# Fitting a minibinder to UPF0102 protein H0V76_00770

The binder covers a patch of strands, a helix and nearby loops on UPF0102 protein H0V76_00770 from Acidobacteriota.

Target sequence: MLQELGISKQDSRPQRVSSSELGVKGEAMAAKRLEADGYRLVLSNFKVPIGRNTKGVQVTGEIDIVALDGETLCFVEVKTRRKRDFGGPLTAVDRRKQRQITRTARGYRQMFGVWAMPYRFDVVTVVLRKGEPAEIEIVKGFWSEQKFRKQRWSGDNAWSG

Starting minibinder, 84 residues: MSARERAFQKLLRAAKRVAYFARDHGEKSVTFHPPIETPSGGWDQAQYDIVLNGDGTVTITIIIPDERGKLHREVYRVRLRPRR

Predicted starting complex, target first:
Amino acid sequence: MLQELGISKQDSRPQRVSSSELGVKGEAMAAKRLEADGYRLVLSNFKVPIGRNTKGVQVTGEIDIVALDGETLCFVEVKTRRKRDFGGPLTAVDRRKQRQITRTARGYRQMFGVWAMPYRFDVVTVVLRKGEPAEIEIVKGFWSEQKFRKQRWSGDNAWSG
Amino acid sequence: MSARERAFQKLLRAAKRVAYFARDHGEKSVTFHPPIETPSGGWDQAQYDIVLNGDGTVTITIIIPDERGKLHREVYRVRLRPRR
């Protein structure tokens, strides 16, 4: 049922971006591919407040898919492109998005008390091809939280239990 | 309290957080499959079935496997705190 809430077309509430149909389609394809590769889905479209920015505006973190790869808790970002429209290389998740997802994953781990569980950040790329099956690739461990731990206020220990 | 009872109580606390989230977003029910730590130190998957009863209470069913794969089920009825 959280999965229905997270993957549901109902995520298009009035203040949400209504033009995310490509992303919703790609996320559904990514979820199916992850299961086919042996992942077990935990939930989709996880959202939690992760603080306020320097202008006082509330920031909500989002993770497209939370899943298990064996005993590893995976926080998955799905990137969807049309081959003809975006012709470029699979674009890395930018640094700001990686930081946002990392903070959101910390929120998940705090909320559900799974600090000891091994975890990883994965990317699934979905390239839609006209008249052909989509190209879907899973990139395990695309980045790590260690990339962001050099800051004085790193939250990974501050939020533990 | 047995180890299994302790595990259920830990899961119940997490399920209550999900129940508050569901209530605040107008949902009537939620199913969620969180990882749980097994007694041997590994990880397996629980299931939460959460139903908001409409009277300020929520029914939470928590299902966990033991190491042999047998499912253990507990049902809780909990009153949620009023919104502030």

All structures and binding changes here are computed rather than measured, reflecting how a structure prediction model rates each variant's interface. Each mutant is compared with the parent sequence, meaning the best design so far.

## The third strand

Problem: What does W43Y do in the binder's third strand?

Solution: Predicted affinity is about the same, and the parent sequence stays. Trp43 rests on the target's Glu71, Val114, Ala116 and Met117. The smaller tyrosine keeps only Met117 but adds a hydrogen bond to its backbone, which may offset the lost packing.

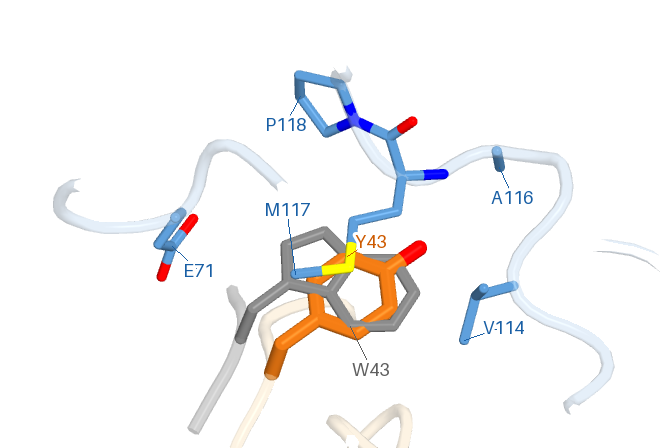
W43Y, with the old side chain gray, the new one orange, and target residues including Glu71, Val114 and Met117 blue. Throughout, dashed lines are the polar contacts of just the one model drawn; the discussion ignores those that don't recur across predictions.

Problem: How does Q45T, on the same strand, fare?

Solution: The mutant is predicted to bind far more weakly. Gln45 hydrogen-bonds to the backbone of target Leu41 and lies against Leu68. With threonine, which is probably too short to make that bond, the model cannot place the binder reliably.

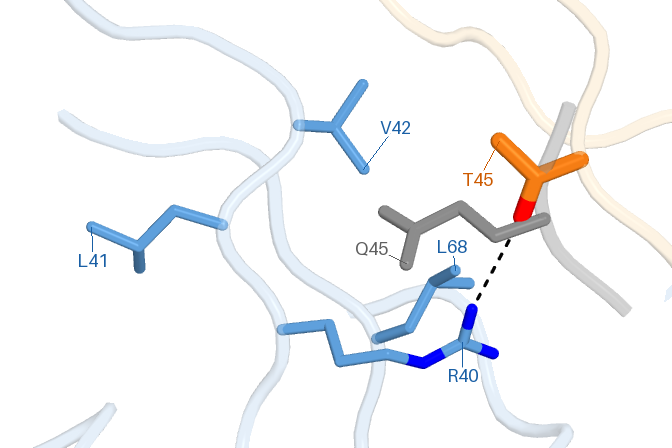
Q45T beside target Arg40, Leu41, Val42 and Leu68.

## The helix and the sheet

Problem: What follows from V18L in the binder's helix?

Solution: The mutant comes out level in the prediction and is not kept. Val18 touches target Phe112. Leucine also reaches Phe46, while binder Gln45 gains contact with target Arg40, but these additions apparently count for little.

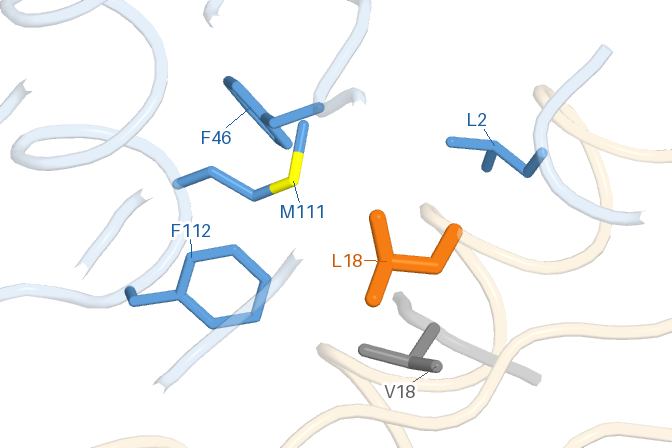
V18L near target Phe46, Met111 and Phe112.

Problem: Does Y48I, in the binder's fourth strand, change anything?

Solution: It is predicted to strengthen binding, and Ile48 joins the parent sequence. Neither side chain touches the target consistently, so the contacts do not explain the gain. Isoleucine generally suits strands and might support the binder's own fold.

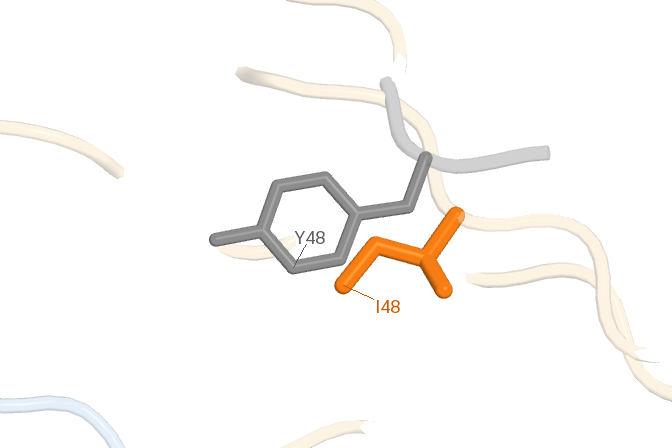
Y48I, with no target residue close enough to draw.

Problem: What is the effect of S29R in the binder's first strand?

Solution: Predicted affinity is essentially unchanged, so Ser29 stays. Neither serine nor the long, positively charged arginine finds a lasting partner on the target.

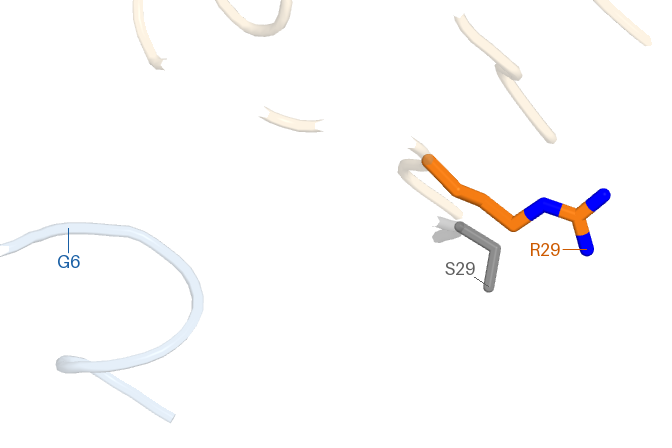
S29R near target Gly6.

Problem: Back on the third strand, how does Q45M compare?

Solution: It comes out far behind in the prediction. In the current parent sequence, Gln45 hydrogen-bonds to target Arg40 and leans on Leu68, whereas the mutant has no dependable placement. Methionine offers length without the amide, and threonine polarity without the length, suggesting that this site needs both reach and hydrogen bonding.

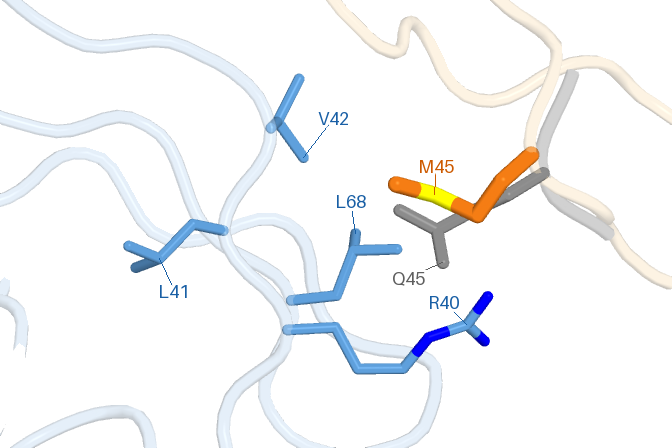
Q45M with target Arg40, Leu41, Val42 and Leu68.

## The middle of the helix

Problem: What happens when A14F puts an aromatic ring midway along the binder's helix?

Solution: Predicted affinity is far lower. The methyl group of Ala14 sits against target Met111 and Phe112. Phenylalanine leaves the binding arrangement uncertain, plausibly because the ring has no room between the two helices.

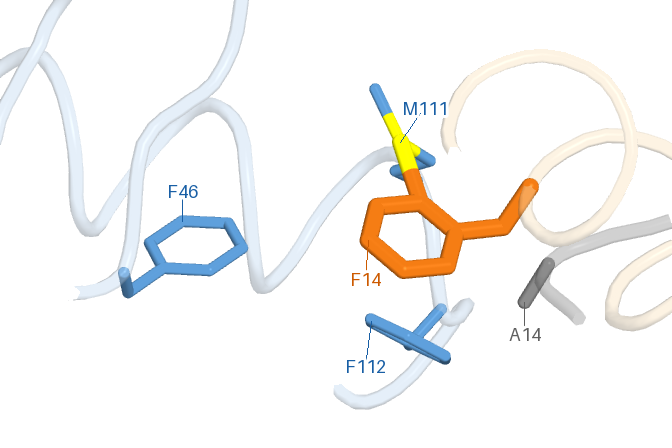
A14F facing target Phe46, Met111 and Phe112.

Problem: How does the aliphatic substitution A14L do?

Solution: It too is predicted to weaken binding greatly, and no trustworthy complex emerges. Leucine matches the greasy character of target Met111 and Phe112, so size is the likely obstacle.

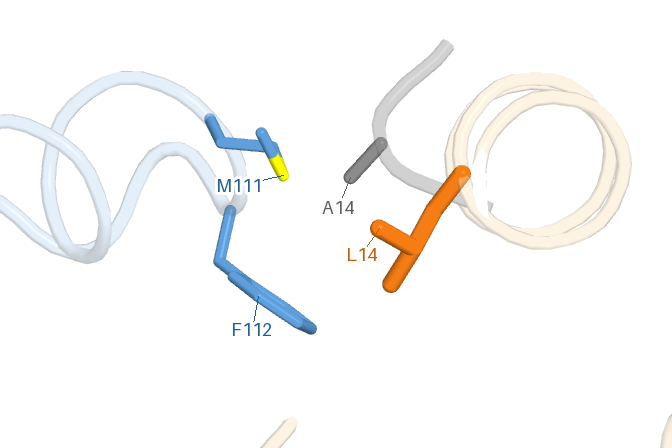
A14L opposite target Met111 and Phe112.

Problem: And A14E, which introduces a negative charge?

Solution: This mutant is predicted to bind much more weakly, again without a reliable placement. Glutamate probably adds a second cost to its bulk, since burying a carboxylate against target Met111 and Phe112 would strip it of water.

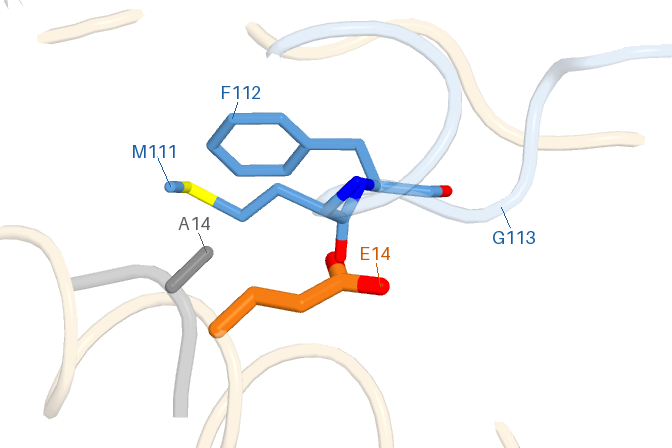
A14E alongside target Met111, Phe112 and Gly113.

## The second strand, the loops and the helix

Problem: What does P35E do in the binder's second strand?

Solution: Predicted affinity falls sharply. Pro35 nestles among target Val42, Leu68 and Met117, while the mutant cannot be docked with confidence. A compact nonpolar ring presumably suits this hydrophobic patch better than a flexible, charged chain.

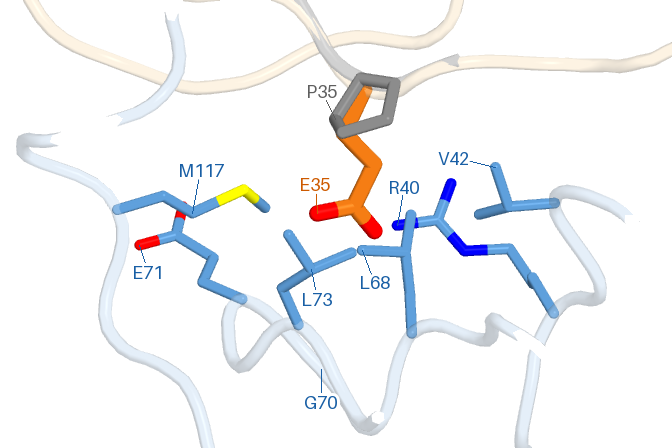
P35E laid onto the earlier design's pose, near target Val42, Leu68 and Met117.

Problem: How does L11R, in the binder's helix, fare?

Solution: It comes out behind in the prediction. Leu11 only grazes target Phe112, and arginine makes no consistent contact. However, the binder shifts and its Ala14 loses target Met111, so leucine may help seat the helix.

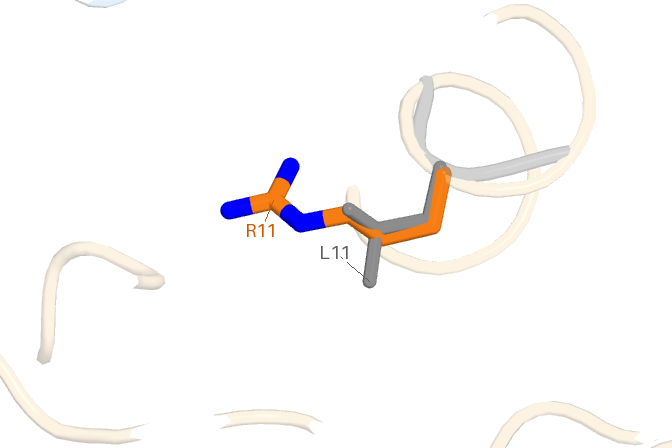
L11R with the old binder laid onto the new pose and no target residue close enough to draw.

Problem: What comes of E27F in a binder loop?

Solution: The mutant is predicted to bind more weakly. Glu27 has no regular partner on the target, whereas phenylalanine meets target Ile7 and the binder moves. The new contact may come at the expense of the overall fit.

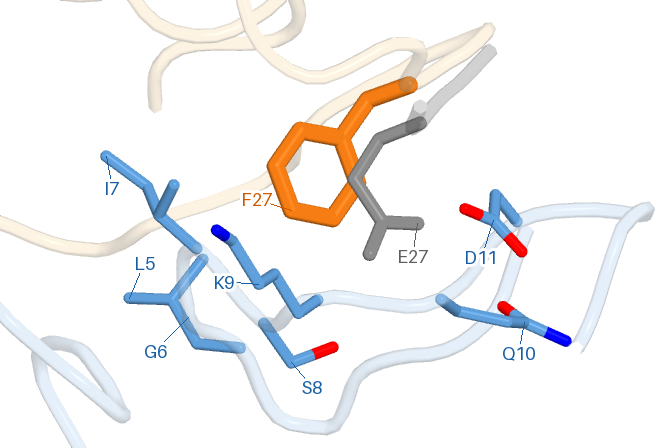
E27F beside the target stretch from Leu5 to Asp11, including Ile7.

Problem: What about P34V, in the loop before the binder's second strand?

Solution: Predicted affinity is much lower. Pro34 presses against target Phe112, and with valine the model finds no convincing arrangement. Since valine is also nonpolar, the ring's shape or its restraint on the backbone may be what matters.

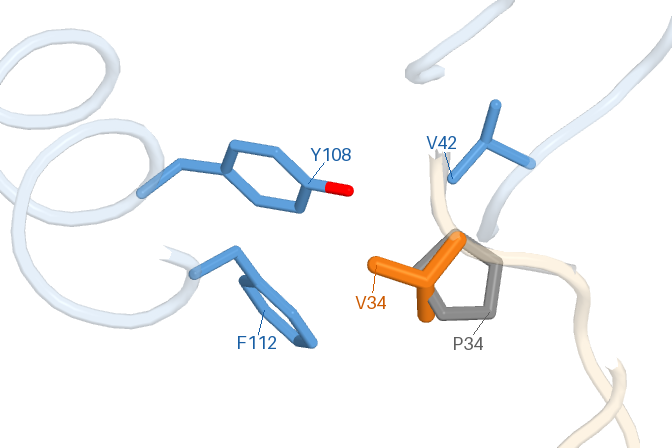
P34V laid onto the earlier design's pose, with target Val42, Tyr108 and Phe112.

Problem: How does the loop substitution E27V compare with the parent sequence?

Solution: The two are about even in the prediction, and Glu27 stays. Like glutamate, valine makes no persistent target contact. This suggests that the setback with phenylalanine comes from its large ring more than from the lost charge.

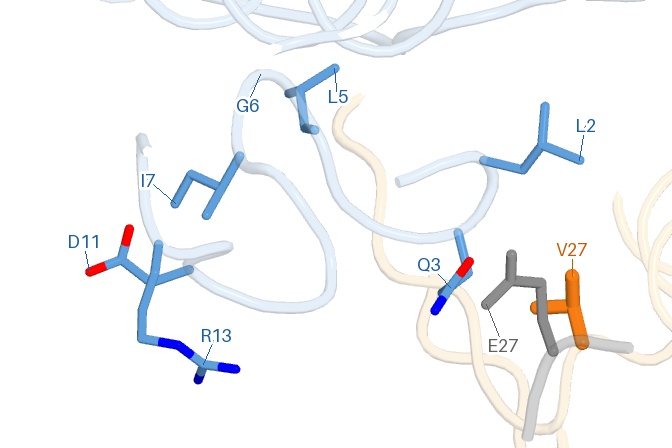
E27V near target Leu2, Leu5, Ile7 and Arg13.

## The helix face and the first strand

Problem: What does adding a hydroxyl through A14S do in the helix?

Solution: It is predicted to weaken binding, though less severely than the larger replacements. Serine keeps alanine's contact with target Phe112 but trades packing against Met111 for a hydrogen bond to that residue's backbone. Together, the Ala14 mutants point to a tight space that prefers a nonpolar occupant.

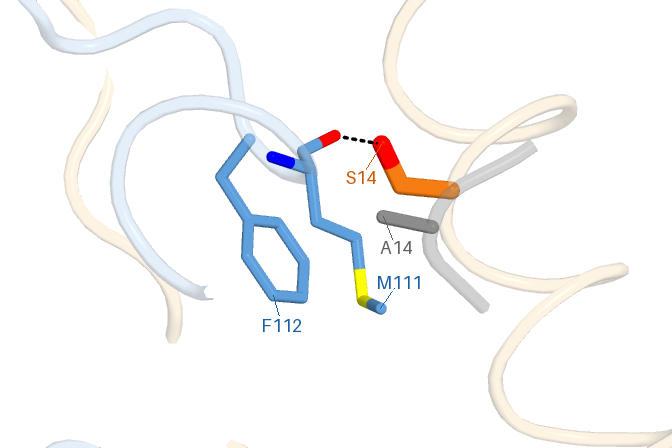
A14S next to target Met111 and Phe112.

Problem: How does F32W fare in the binder's first strand?

Solution: The mutant comes out far behind in the prediction. Phe32 lies against target Leu43 and Phe112, but with tryptophan the binder's position becomes uncertain. Both are aromatic, so the larger ring system probably does not fit.

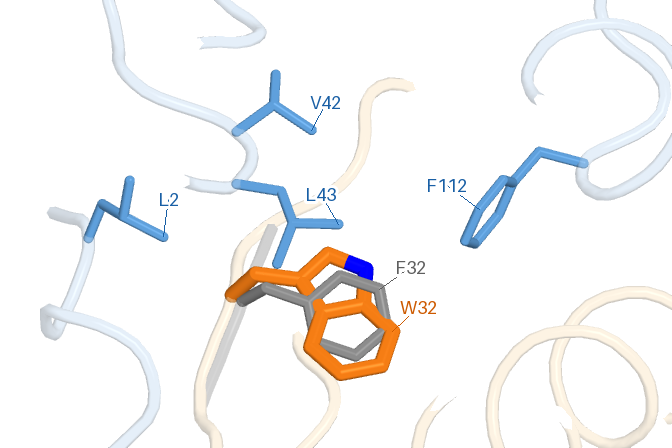
F32W laid onto the earlier design's pose, beside target Val42, Leu43 and Phe112.

Problem: What is the effect of V18Y in the helix?

Solution: The mutant is predicted to bind far more tightly and becomes the parent sequence. Before the substitution, Val18 only brushes target Phe112. Tyrosine lies against target Phe46 and Met111 and hydrogen-bonds to the backbone of Lys47, while binder Gln45 gains packing against target Arg40. V18L also adds the Phe46 and Arg40 contacts without benefit, so the gain plausibly comes from the aromatic ring's fit and the new hydrogen bond.

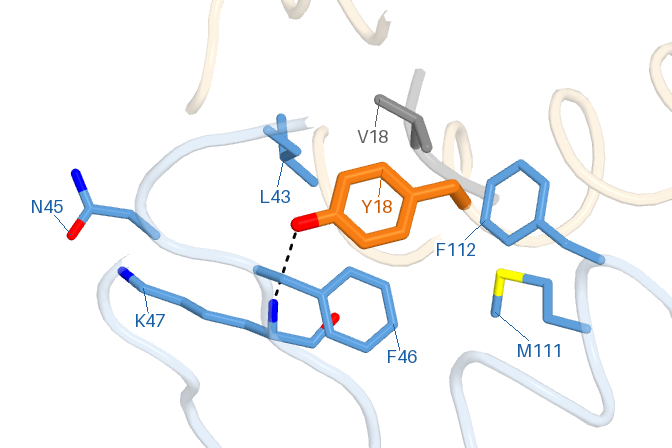
V18Y among target Phe46, Lys47, Met111 and Phe112.

Problem: One helical turn along, what does F21I do?

Solution: Predicted affinity is higher, and Ile21 is carried forward. Phe21 contacts target Lys47, Val48, Pro49 and Thr60. Isoleucine gives up Thr60 but keeps the rest, and binder His25 now meets target Lys47. The smaller hydrophobic side chain may let this end of the helix settle closer.

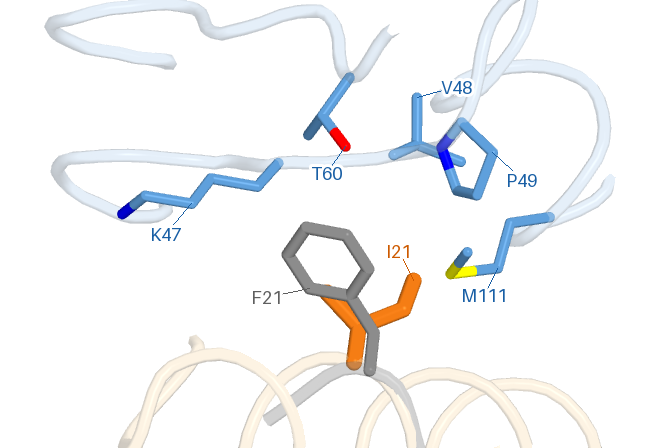
F21I beside target Lys47, Val48, Pro49 and Thr60.

## The whole interface

The best design combines Y48I, V18Y and F21I. Its interface is modelled with confidence, and it is predicted to bind far more tightly than the starting design.

Its sequence: MSARERAFQKLLRAAKRYAYIARDHGEKSVTFHPPIETPSGGWDQAQIDIVLNGDGTVTITIIIPDERGKLHREVYRVRLRPRR

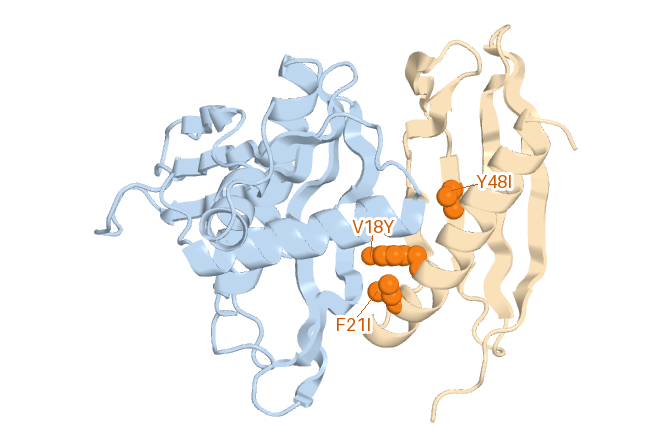
The final complex, with the target pale blue, the binder pale orange and the side chains that differ from the start as orange spheres.

The predictions favor a binder that surrounds target Met111 and Phe112 with closely sized nonpolar groups and hydrogen-bonds to nearby backbone. On the binder's helix, that means a tiny alanine at 14, a tyrosine at 18 that reaches the backbone of target Lys47, and a medium-sized isoleucine at 21 against target Lys47 to Pro49. Binder Lys10 and His33, both untested, add hydrogen bonds to the backbone of target Gly113 and Val42, respectively.

Along the binder's strands and loops, the predictions favor Phe32 and Pro34 against target Phe112, Pro35 in the hydrophobic patch around target Leu68, and the long, polar Gln45 beside it. Position 43 accepts tryptophan or tyrosine, while binder Leu11 and Ile48 appear to help indirectly. The changes to avoid, as modelled, are extra bulk at 14, 27 or 32, a hydroxyl at 14, charge at 11, 14 or 35, and loss of the proline at 34 or the amide at 45.